Designing a minibinder against a bacterial TRAM domain-containing protein

The target is a bacterial TRAM domain-containing protein, or possibly one domain of it.

Target sequence: MARPRPEKQQEETKPAPAQPATRTVLSMQLRIGDRFSDETGAWEVVGRPYTTEGGKIVHARVQRVGQPASVEVRSWDAFKRISVRRATTEEGS

Starting binder sequence: NKKKELRKIIKILDEKLANEELTAEELLKFMKKSIKIIKNREADIDDAQYAFNMMSLAFYYLIEKGKLSKSQIKELKKAQKEMAKELKKALQ

Predicted complex (target, then binder):
């Protein structure tokens, strides 16, 4: 499985219009509001992650962007890194 | 104010996992602190559940990296079970 190259953050030239920053996080580090894409479309995390299998498997409720009735549980291996678009948070800056 | 203590632990764990800097001694210390906080009813229940899940992942991470002695595995497993027990009590 090919791993995408991490994108260098543009910290200069004030690209103000693109506010959701792209970052790569562990699956347990997903936050409500994070958006990610896969072969089936664009998704948004809507539940705080939790684990099963003694920490080996991470789960989170997600929904298709723009389709609130599409909630399902998505699962990842604990060490899976996920590229997400995350809105700027005041504590995160 | 006291609810912030567990959030601080979660933040430190998050950073150490992201940087691959977490040690068994640190994880055990965080588990024991978290048990005390939960026992004393000093944590938001959602934060306590999140901390337990994060520490379970951290424990698995250390096992997979081969960074644990047999003694450390035993101690961490015991702490994990105690945290689960206290979390269950707090949910009642």
């Amino acid at each position: 499985m090919a791993r995408p190259r991490p994108e260098k953050q543009q910290e200069e030239t004030k690209p103000a219009p693109a506010q959701p920053a792209t970052r790569t996080v562990l699956s347990m580090q997903l936050r409500i509001g994070d958006r990610f894409s896969d072969e089936t479309g664009a998704w948004e995390v809507v539940g705080r992650p939790y684990t099963t299998e003694g920490g080996k498997i991470v789960h989170a409720r997600v929904q298709r962007v723009g389709q609130p009735a599409s909630v399902e549980v998505r699962s990842w291996d604990a060490f899976k890194r996920i590229s997400v678009r995350r809105a700027t948070t005041e504590e995160g800056s | 104010n006291k609810k912030k203590e567990l959030r601080k632990i979660i933040k430190i764990l998050d950073e150490k996992l992201a940087n691959e800097e977490l040690t068994a001694e640190e994880l055990l210390k965080f588990m024991k602190k978290s048990i005390k906080i939960i026992k004393n009813r000093e944590a938001d229940i959602d934060d306590a559940q999140y901390a337990f899940n994060m520490m379970s992942l951290a424990f698995y991470y250390l096992i997979e990296k081969g960074k644990l002695s047999k003694s450390q595995i035993k101690e961490l497993k015991k702490a994990q079970k105690e945290m689960a027990k206290e979390l269950k009590k707090a949910l009642q």

All structures and binding effects here are predictions from computer-modelled interfaces, not measurements.

Step 1. Q: Leu57, on the binder's third helix, rests against target Met28 and Ala78. What does Leu57Phe do? A: It is predicted to boost binding greatly, and this variant becomes the parent sequence. Phe57 keeps both contacts and also reaches target Leu26 and Val58, so the larger ring probably fills a hydrophobic patch more completely. Among other shifts, binder Asp14 gains a salt bridge to target Arg31, while binder Tyr50 loses a hydrogen bond to the target's Met28 backbone.

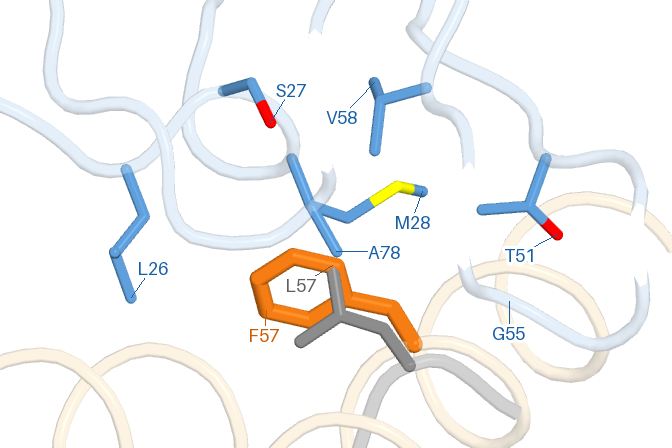
Leu57Phe, with the old side chain in gray, the new one in orange, and target residues including Leu26, Met28, Val58 and Ala78 in blue. Each close-up shows one of several predicted models, with close polar atoms joined by dashes; the text counts only contacts that most of the models share.

Step 2. Q: Gln72, on the binder's fourth helix, has no lasting contact with the target. How does Gln72Glu fare? A: It ranks about the same, and the parent sequence stays. The glutamate makes no steady contact either, which probably explains why the added charge matters so little.

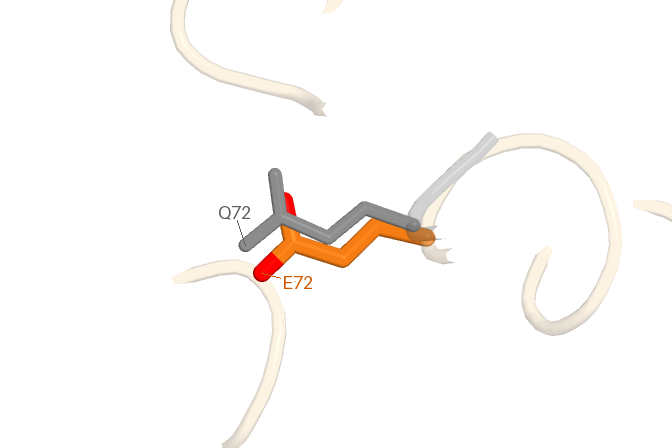
Gln72Glu, with no target residue near enough to be drawn.

Step 3. Q: Asp47, on the binder's third helix, forms a salt bridge with target Arg48. What follows from Asp47Lys? A: The predicted effect is strongly negative, so Asp47 stays. Lys47 finds no steady partner on the target. The likely cost is the lost salt bridge, perhaps compounded by placing a positive charge near an arginine.

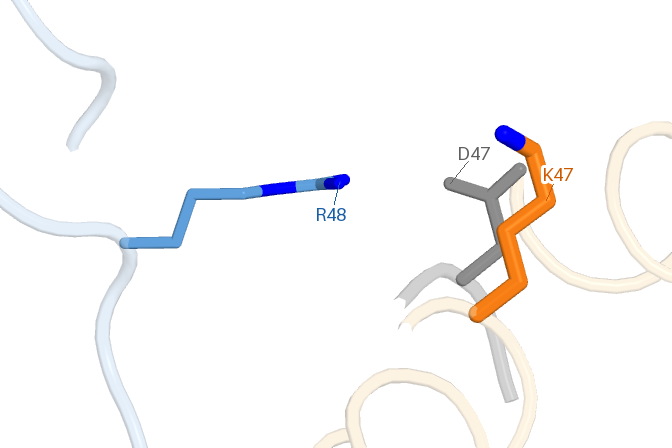
Asp47Lys beside target Arg48.

Step 4. Q: Binder Phe57 lies against target Leu26, Met28, Val58 and Ala78. On the binder's first helix, Leu17 grazes target Gln29, while binder Lys11 and second-helix Glu26 lack steady contacts. What happens with Lys11Arg, Leu17Ile, Glu26Gln and Phe57Leu together? A: The variant ranks far lower and is dropped. It cannot be placed reliably on the target, so its contacts are unknown. Undoing step 1 is a plausible cause, though the other substitutions may contribute.

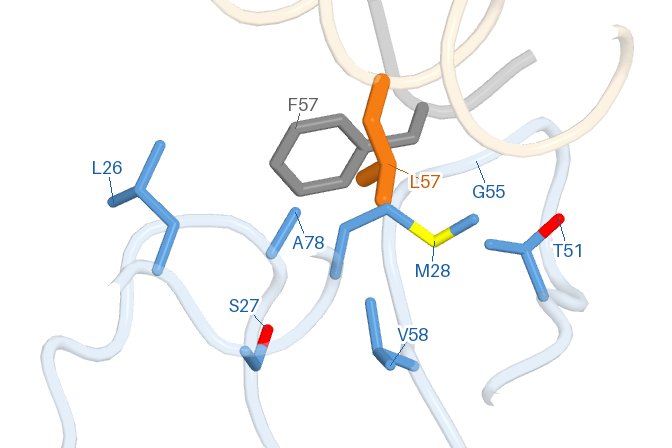
Phe57Leu among target Leu26, Met28, Val58 and Ala78.

Step 5. Q: Phe57Tyr adds a hydroxyl to the binder ring that covers target Leu26, Met28, Val58 and Ala78. What is the effect? A: It is predicted to weaken binding, and Phe57 is retained. Tyr57 touches target Phe79 and hydrogen-bonds to the target's Ala78 backbone, but both it and binder Tyr61 lose contact with target Leu26. The new bond apparently does not repay the lost packing and the cost of fitting a polar group into a hydrophobic site.

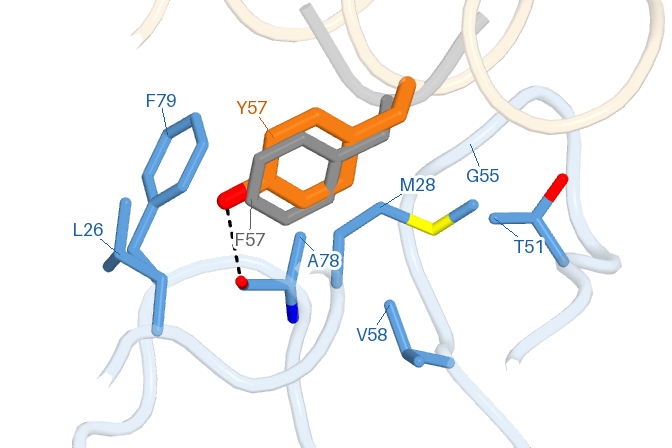
Phe57Tyr with target Leu26, Met28, Val58, Ala78 and Phe79.

Step 6. Q: Glu64, on the binder's third helix, leans on target Phe79. How does Glu64Leu compare? A: It ranks lower and is not kept. Leu64 still meets target Phe79, but binder Tyr60 loses its contact with that ring, while binder Met54 gains one with target Met28. Leucine may disturb the neighbouring packing, although the same shifts carried no clear penalty in step 2.

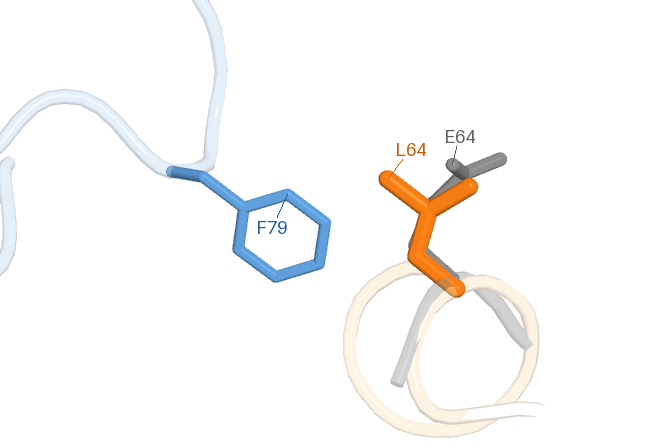
Glu64Leu next to target Phe79.

Step 7. Q: On the binder's first helix, Asp14 forms a salt bridge with target Arg31 and hydrogen-bonds through its backbone to target Gln29, which binder Leu17 brushes. Binder Glu15 and loop residue Glu42 have no steady partners. What comes of Asp14Ser, Glu15Asp, Leu17Val and Glu42Asp? A: Together they are predicted to strengthen binding, and all four enter the parent sequence. Ser14 gives up the salt bridge but keeps the backbone bond and adds a side-chain hydrogen bond to target Gln29. Val17 lightly touches target Leu26. Closer pairing with the glutamine may help, but no substitution can be credited alone.

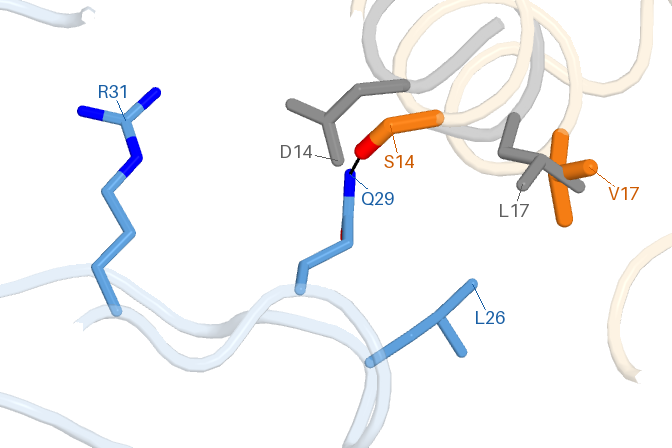
Asp14Ser and Leu17Val near target Leu26, Gln29 and Arg31.

Step 8. Q: Binder Glu64 still rests on target Phe79. What does Glu64Val do? A: The predicted effect is positive, and Val64 is carried forward. It touches the same target ring, so the contacts alone do not explain the gain. Since leucine ranked lower here, albeit in an earlier parent sequence, valine's compact shape may matter more than hydrophobicity as such.

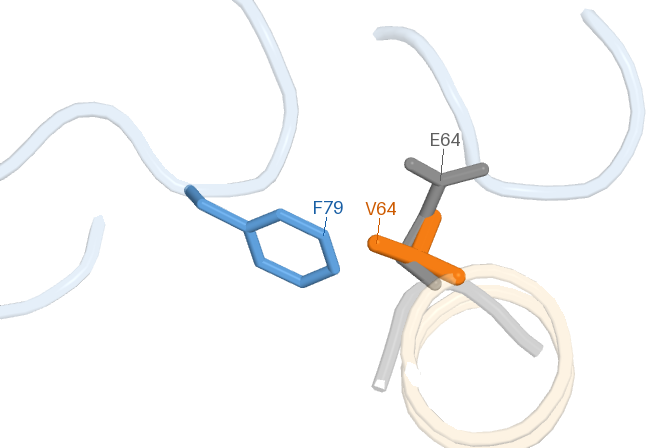
Glu64Val next to target Phe79.

Step 9. Q: Binder Asp15 and Val17 skim target Gln29 and Leu26, respectively. On the third helix, binder Tyr50 lies against target Met28, Arg48 and Pro49, and binder Phe57 covers its hydrophobic patch plus target Phe79. How do Asp15Leu, Val17Tyr, Tyr50Thr and Phe57Tyr fare together? A: They are predicted to diminish binding sharply and are discarded. No dependable bound arrangement emerges. Phe57Tyr was unfavorable alone, and threonine probably cannot span the surface that binder Tyr50 covered, but the individual effects cannot be separated.

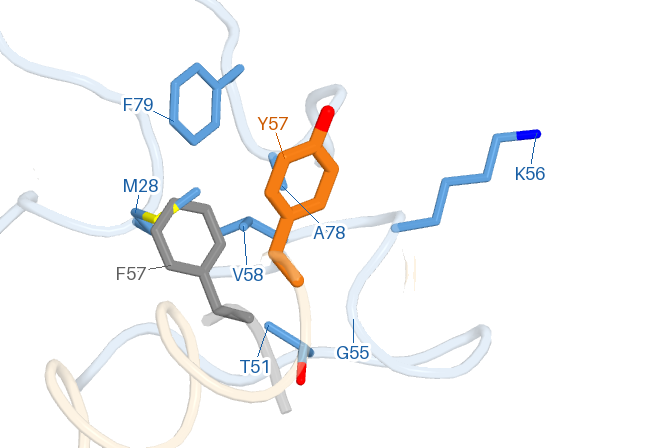
Phe57Tyr with target Met28, Val58, Ala78 and Phe79.

Step 10. Q: Asp46, on the binder's third helix, makes only marginal contact with target Arg48. What happens with Asp46Gln? A: The variant ranks lower, leaving Asp46 in place. Gln46 is likewise just within reach of the arginine. Charge attraction acts beyond direct contact, so removing a negative charge is the likely cost.

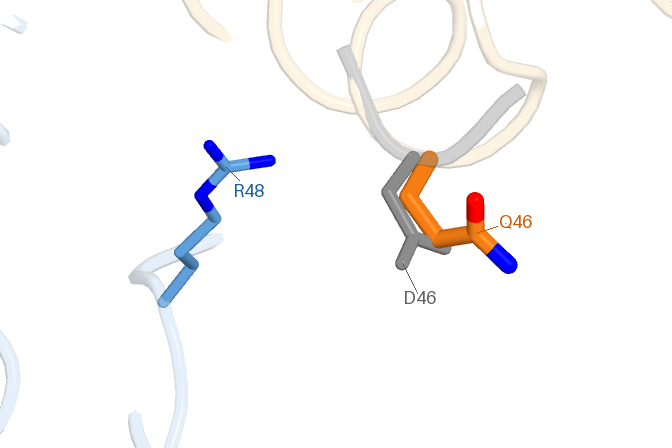
Asp46Gln beside target Arg48.

Step 11. Q: Tyr60, on the binder's third helix, lies across target Gly55, Lys56, Ala78 and Phe79. What is the effect of Tyr60Ala? A: Binding is predicted to weaken greatly, and the parent sequence keeps Tyr60. Ala60 still meets target Gly55 and Lys56 but falls short of Ala78 and Phe79. The tyrosine ring probably matters because it bridges these two stretches of the target.

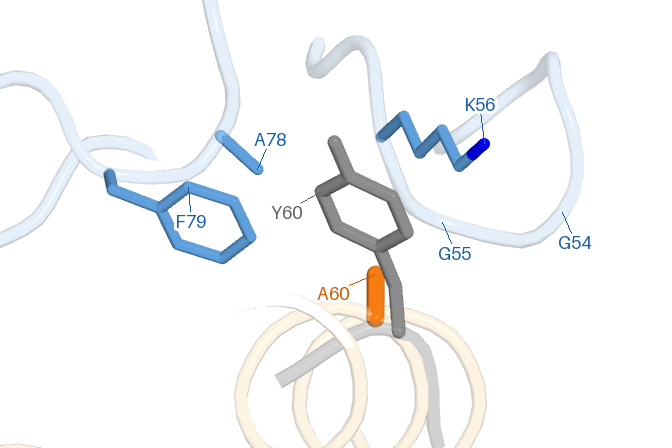
Tyr60Ala with target Gly54, Gly55, Lys56, Ala78 and Phe79.

Step 12. Q: Met54, on the binder's third helix, sits against target Met28. How does Met54Trp compare? A: Predicted binding is essentially unchanged, so Met54 stays. Trp54 touches target Gln29 as well as Met28. Meanwhile, binder Tyr50 loses contact with target Pro49, and binder Arg7 comes near the similarly charged target Arg48. Gains and losses may cancel, or extra bulk may simply add little here.

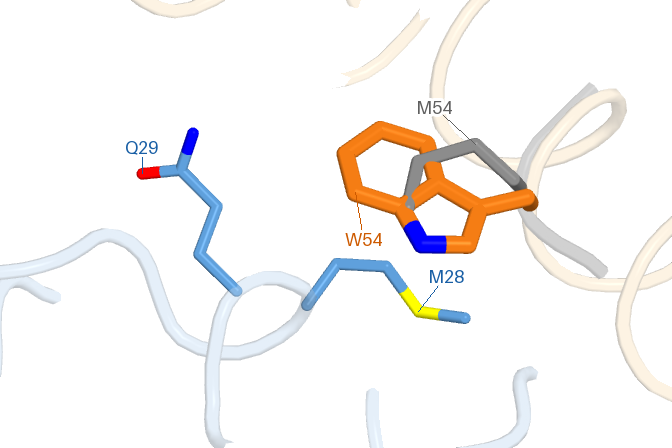
Met54Trp near target Met28 and Gln29.

Step 13. Q: On the binder's third helix, Tyr61 contacts target Phe79, and Ser56 grazes target Thr51, Gly54 and Gly55. Binder Phe52 and second-helix Ile37 make no steady target contact. What follows from Ile37Leu, Phe52Val, Ser56Ala and Tyr61Arg? A: This variant ranks higher and becomes the parent sequence. Arg61 lies along target Leu26 and Phe79 and hydrogen-bonds to the target's Ala78 backbone, despite the nearby positive charge of target Arg81. Ala56 keeps the same light contacts, and binder Tyr50 regains its bond to the target's Met28 backbone. Arginine's long stem and polar tip offer a plausible explanation, but that substitution is not tested alone.

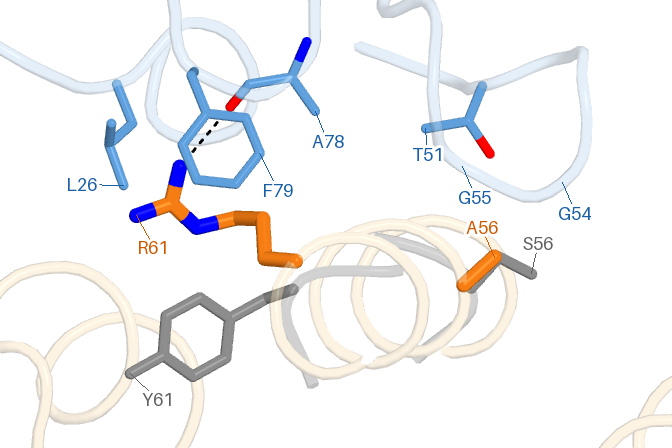
Tyr61Arg and Ser56Ala with target Leu26, Thr51, Gly54, Gly55, Ala78 and Phe79.

Step 14. Q: The backbone of binder Ala18, on the first helix, hydrogen-bonds to target Arg81, and binder Asp46 now forms a salt bridge with target Arg48. Binder Phe57 covers its hydrophobic patch, and binder Tyr60 spans target Gly55, Lys56, Ala78 and Phe79. What do Ala18Val, Asp46Asn, Phe57Met and Tyr60Thr do? A: Their predicted effect is strongly negative, and none is kept. Asn46 loses the salt bridge, Met57 misses target Leu26 and Val58, and Thr60 gives up target Gly55 and Ala78. These losses probably outweigh Val18's added contact with target Leu26 and Gln29 and Thr60's new hydrogen bond to the target's Gly54 backbone.

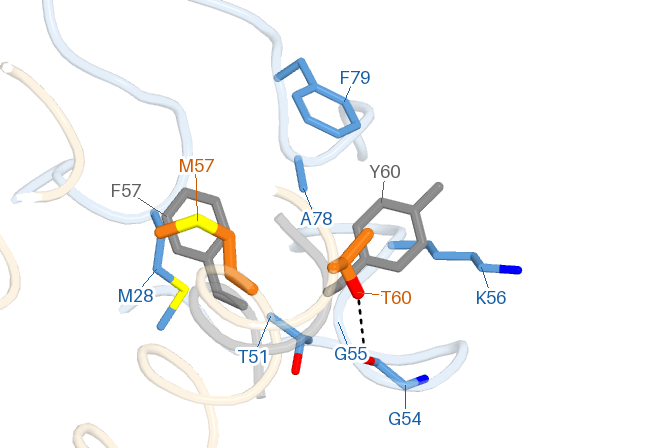
Phe57Met and Tyr60Thr with target Met28, Gly54, Lys56, Ala78 and Phe79.

Step 15. Q: Binder Phe57 touches target Leu26, Met28, Val58 and Ala78, while binder Arg61 engages target Leu26, Ala78 and Phe79. Binder Ala56 brushes target Thr51, Gly54 and Gly55, and Leu91, on the binder's fourth helix, has no steady target partner. How do Ala56Asp, Phe57Leu, Arg61Phe and Leu91Met fare? A: The predicted effect is roughly neutral, and the parent sequence stands. Leu57 contacts target Met28, Thr51 and Ala78, while Phe61 covers target Leu26, Ala78 and Phe79. A ring at binder position 61 may compensate for the one removed a helical turn away, though the accompanying substitutions leave this uncertain.

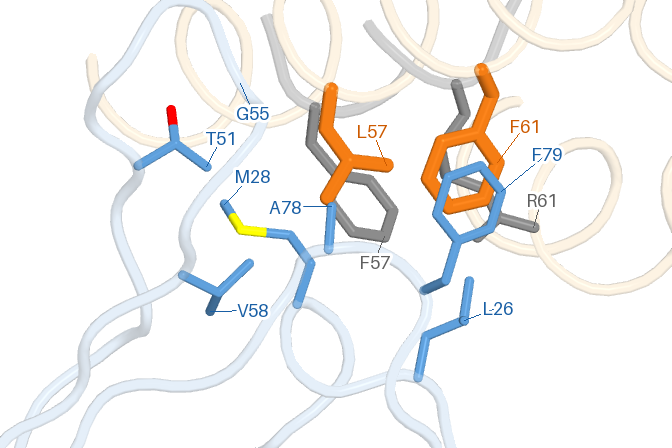
Phe57Leu and Arg61Phe among target Leu26, Met28, Thr51, Val58, Ala78 and Phe79.

Step 16. Q: Binder Tyr50 rests on target Arg48 and Met28 and bonds to the latter's backbone, and binder Met54 also touches that methionine. Binder Ala56 skims target Thr51, Gly54 and Gly55, while binder Arg61 meets target Leu26, Ala78 and Phe79. What comes of Tyr50Glu, Met54Leu, Ala56Asn and Arg61Ser? A: The set ranks far lower and is left behind. The modelled complex is too uncertain to reveal new contacts. Replacing binder Tyr50 and Arg61 with smaller polar residues may strip packing from both sides of the central phenylalanine.

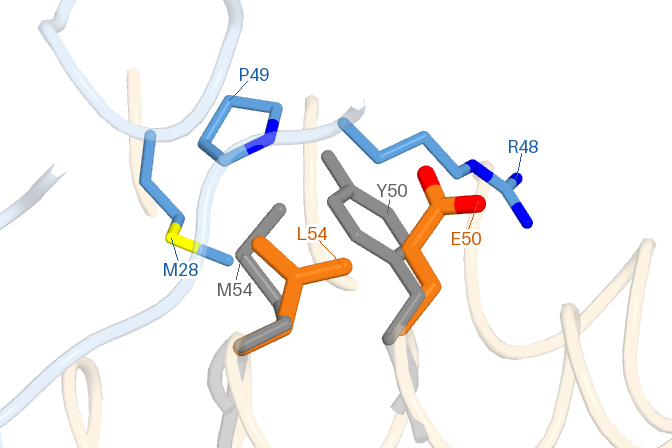
Tyr50Glu and Met54Leu, overlaid on the parent sequence's pose, with target Met28, Arg48 and Pro49.

Step 17. Q: Binder Tyr50, Phe57 and Tyr60 cover a surface running from target Arg48 across Met28 to Phe79, which Lys65 on the same binder helix also touches. What happens with Tyr50Ile, Phe57Ala, Tyr60Met and Lys65Glu? A: They are predicted to diminish binding greatly, and the parent sequence is unchanged. The variant has no trustworthy placement on the target. Removing three aromatic rings probably dismantles much of the interface, although each substitution's share is unknown.

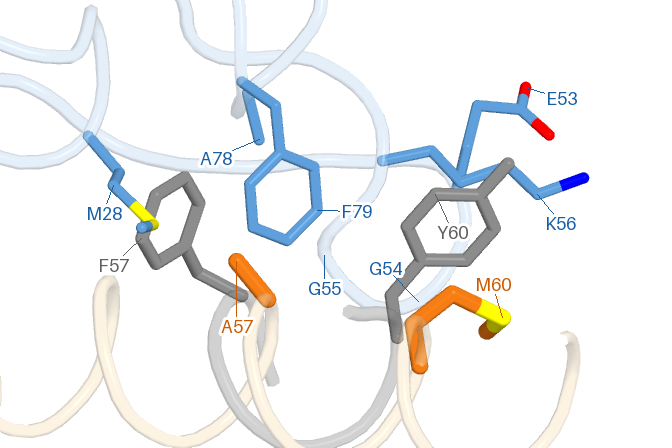
Phe57Ala and Tyr60Met with target Met28, Gly55, Lys56, Ala78 and Phe79.

The best design overall is the parent sequence from step 13, which ranks far higher than the start and has a confidently predicted interface. It carries Asp14Ser, Glu15Asp, Leu17Val, Ile37Leu, Glu42Asp, Phe52Val, Ser56Ala, Leu57Phe, Tyr61Arg and Glu64Val.

Final binder sequence: NKKKELRKIIKILSDKVANEELTAEELLKFMKKSIKLIKNRDADIDDAQYAVNMMAFAFYRLIVKGKLSKSQIKELKKAQKEMAKELKKALQ

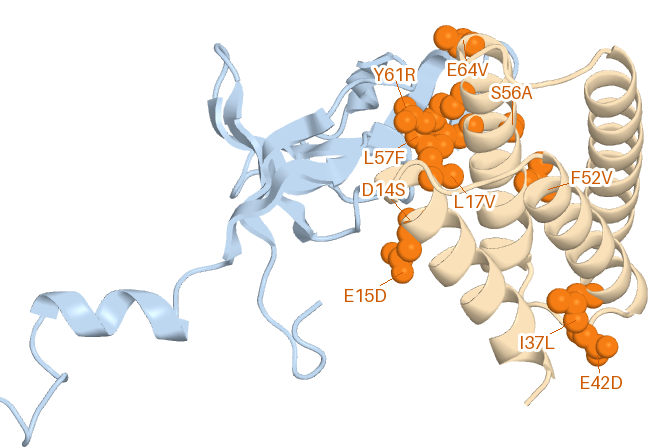
The whole final complex, with the target in pale blue, the binder in pale orange, and side chains that differ from the start as orange spheres.

The predictions favor a binder whose third helix carries most of the interface. Single substitutions support Phe57 against target Leu26, Met28, Val58 and Ala78, a large ring such as Tyr60 reaching from target Lys56 to Phe79, and a compact Val64 beside target Phe79. They also favor acidic residues at binder positions 46 and 47, facing target Arg48.

Support is less direct for binder Tyr50 on target Met28 and Arg48, binder Arg61 at the target's Ala78 backbone, and binder Ser14 at target Gln29, because these change only in groups. Binder Asn53 hydrogen-bonds to target Thr51 but is never varied, and binder position 54 accepts methionine or tryptophan.

On the binder, the predictions argue against a positive charge at 47, a neutral amide at 46, a small side chain at 60 and leucine at 64. At 57 they disfavor adding a hydroxyl, and a smaller residue holds level with phenylalanine only in a variant that also places phenylalanine at 61.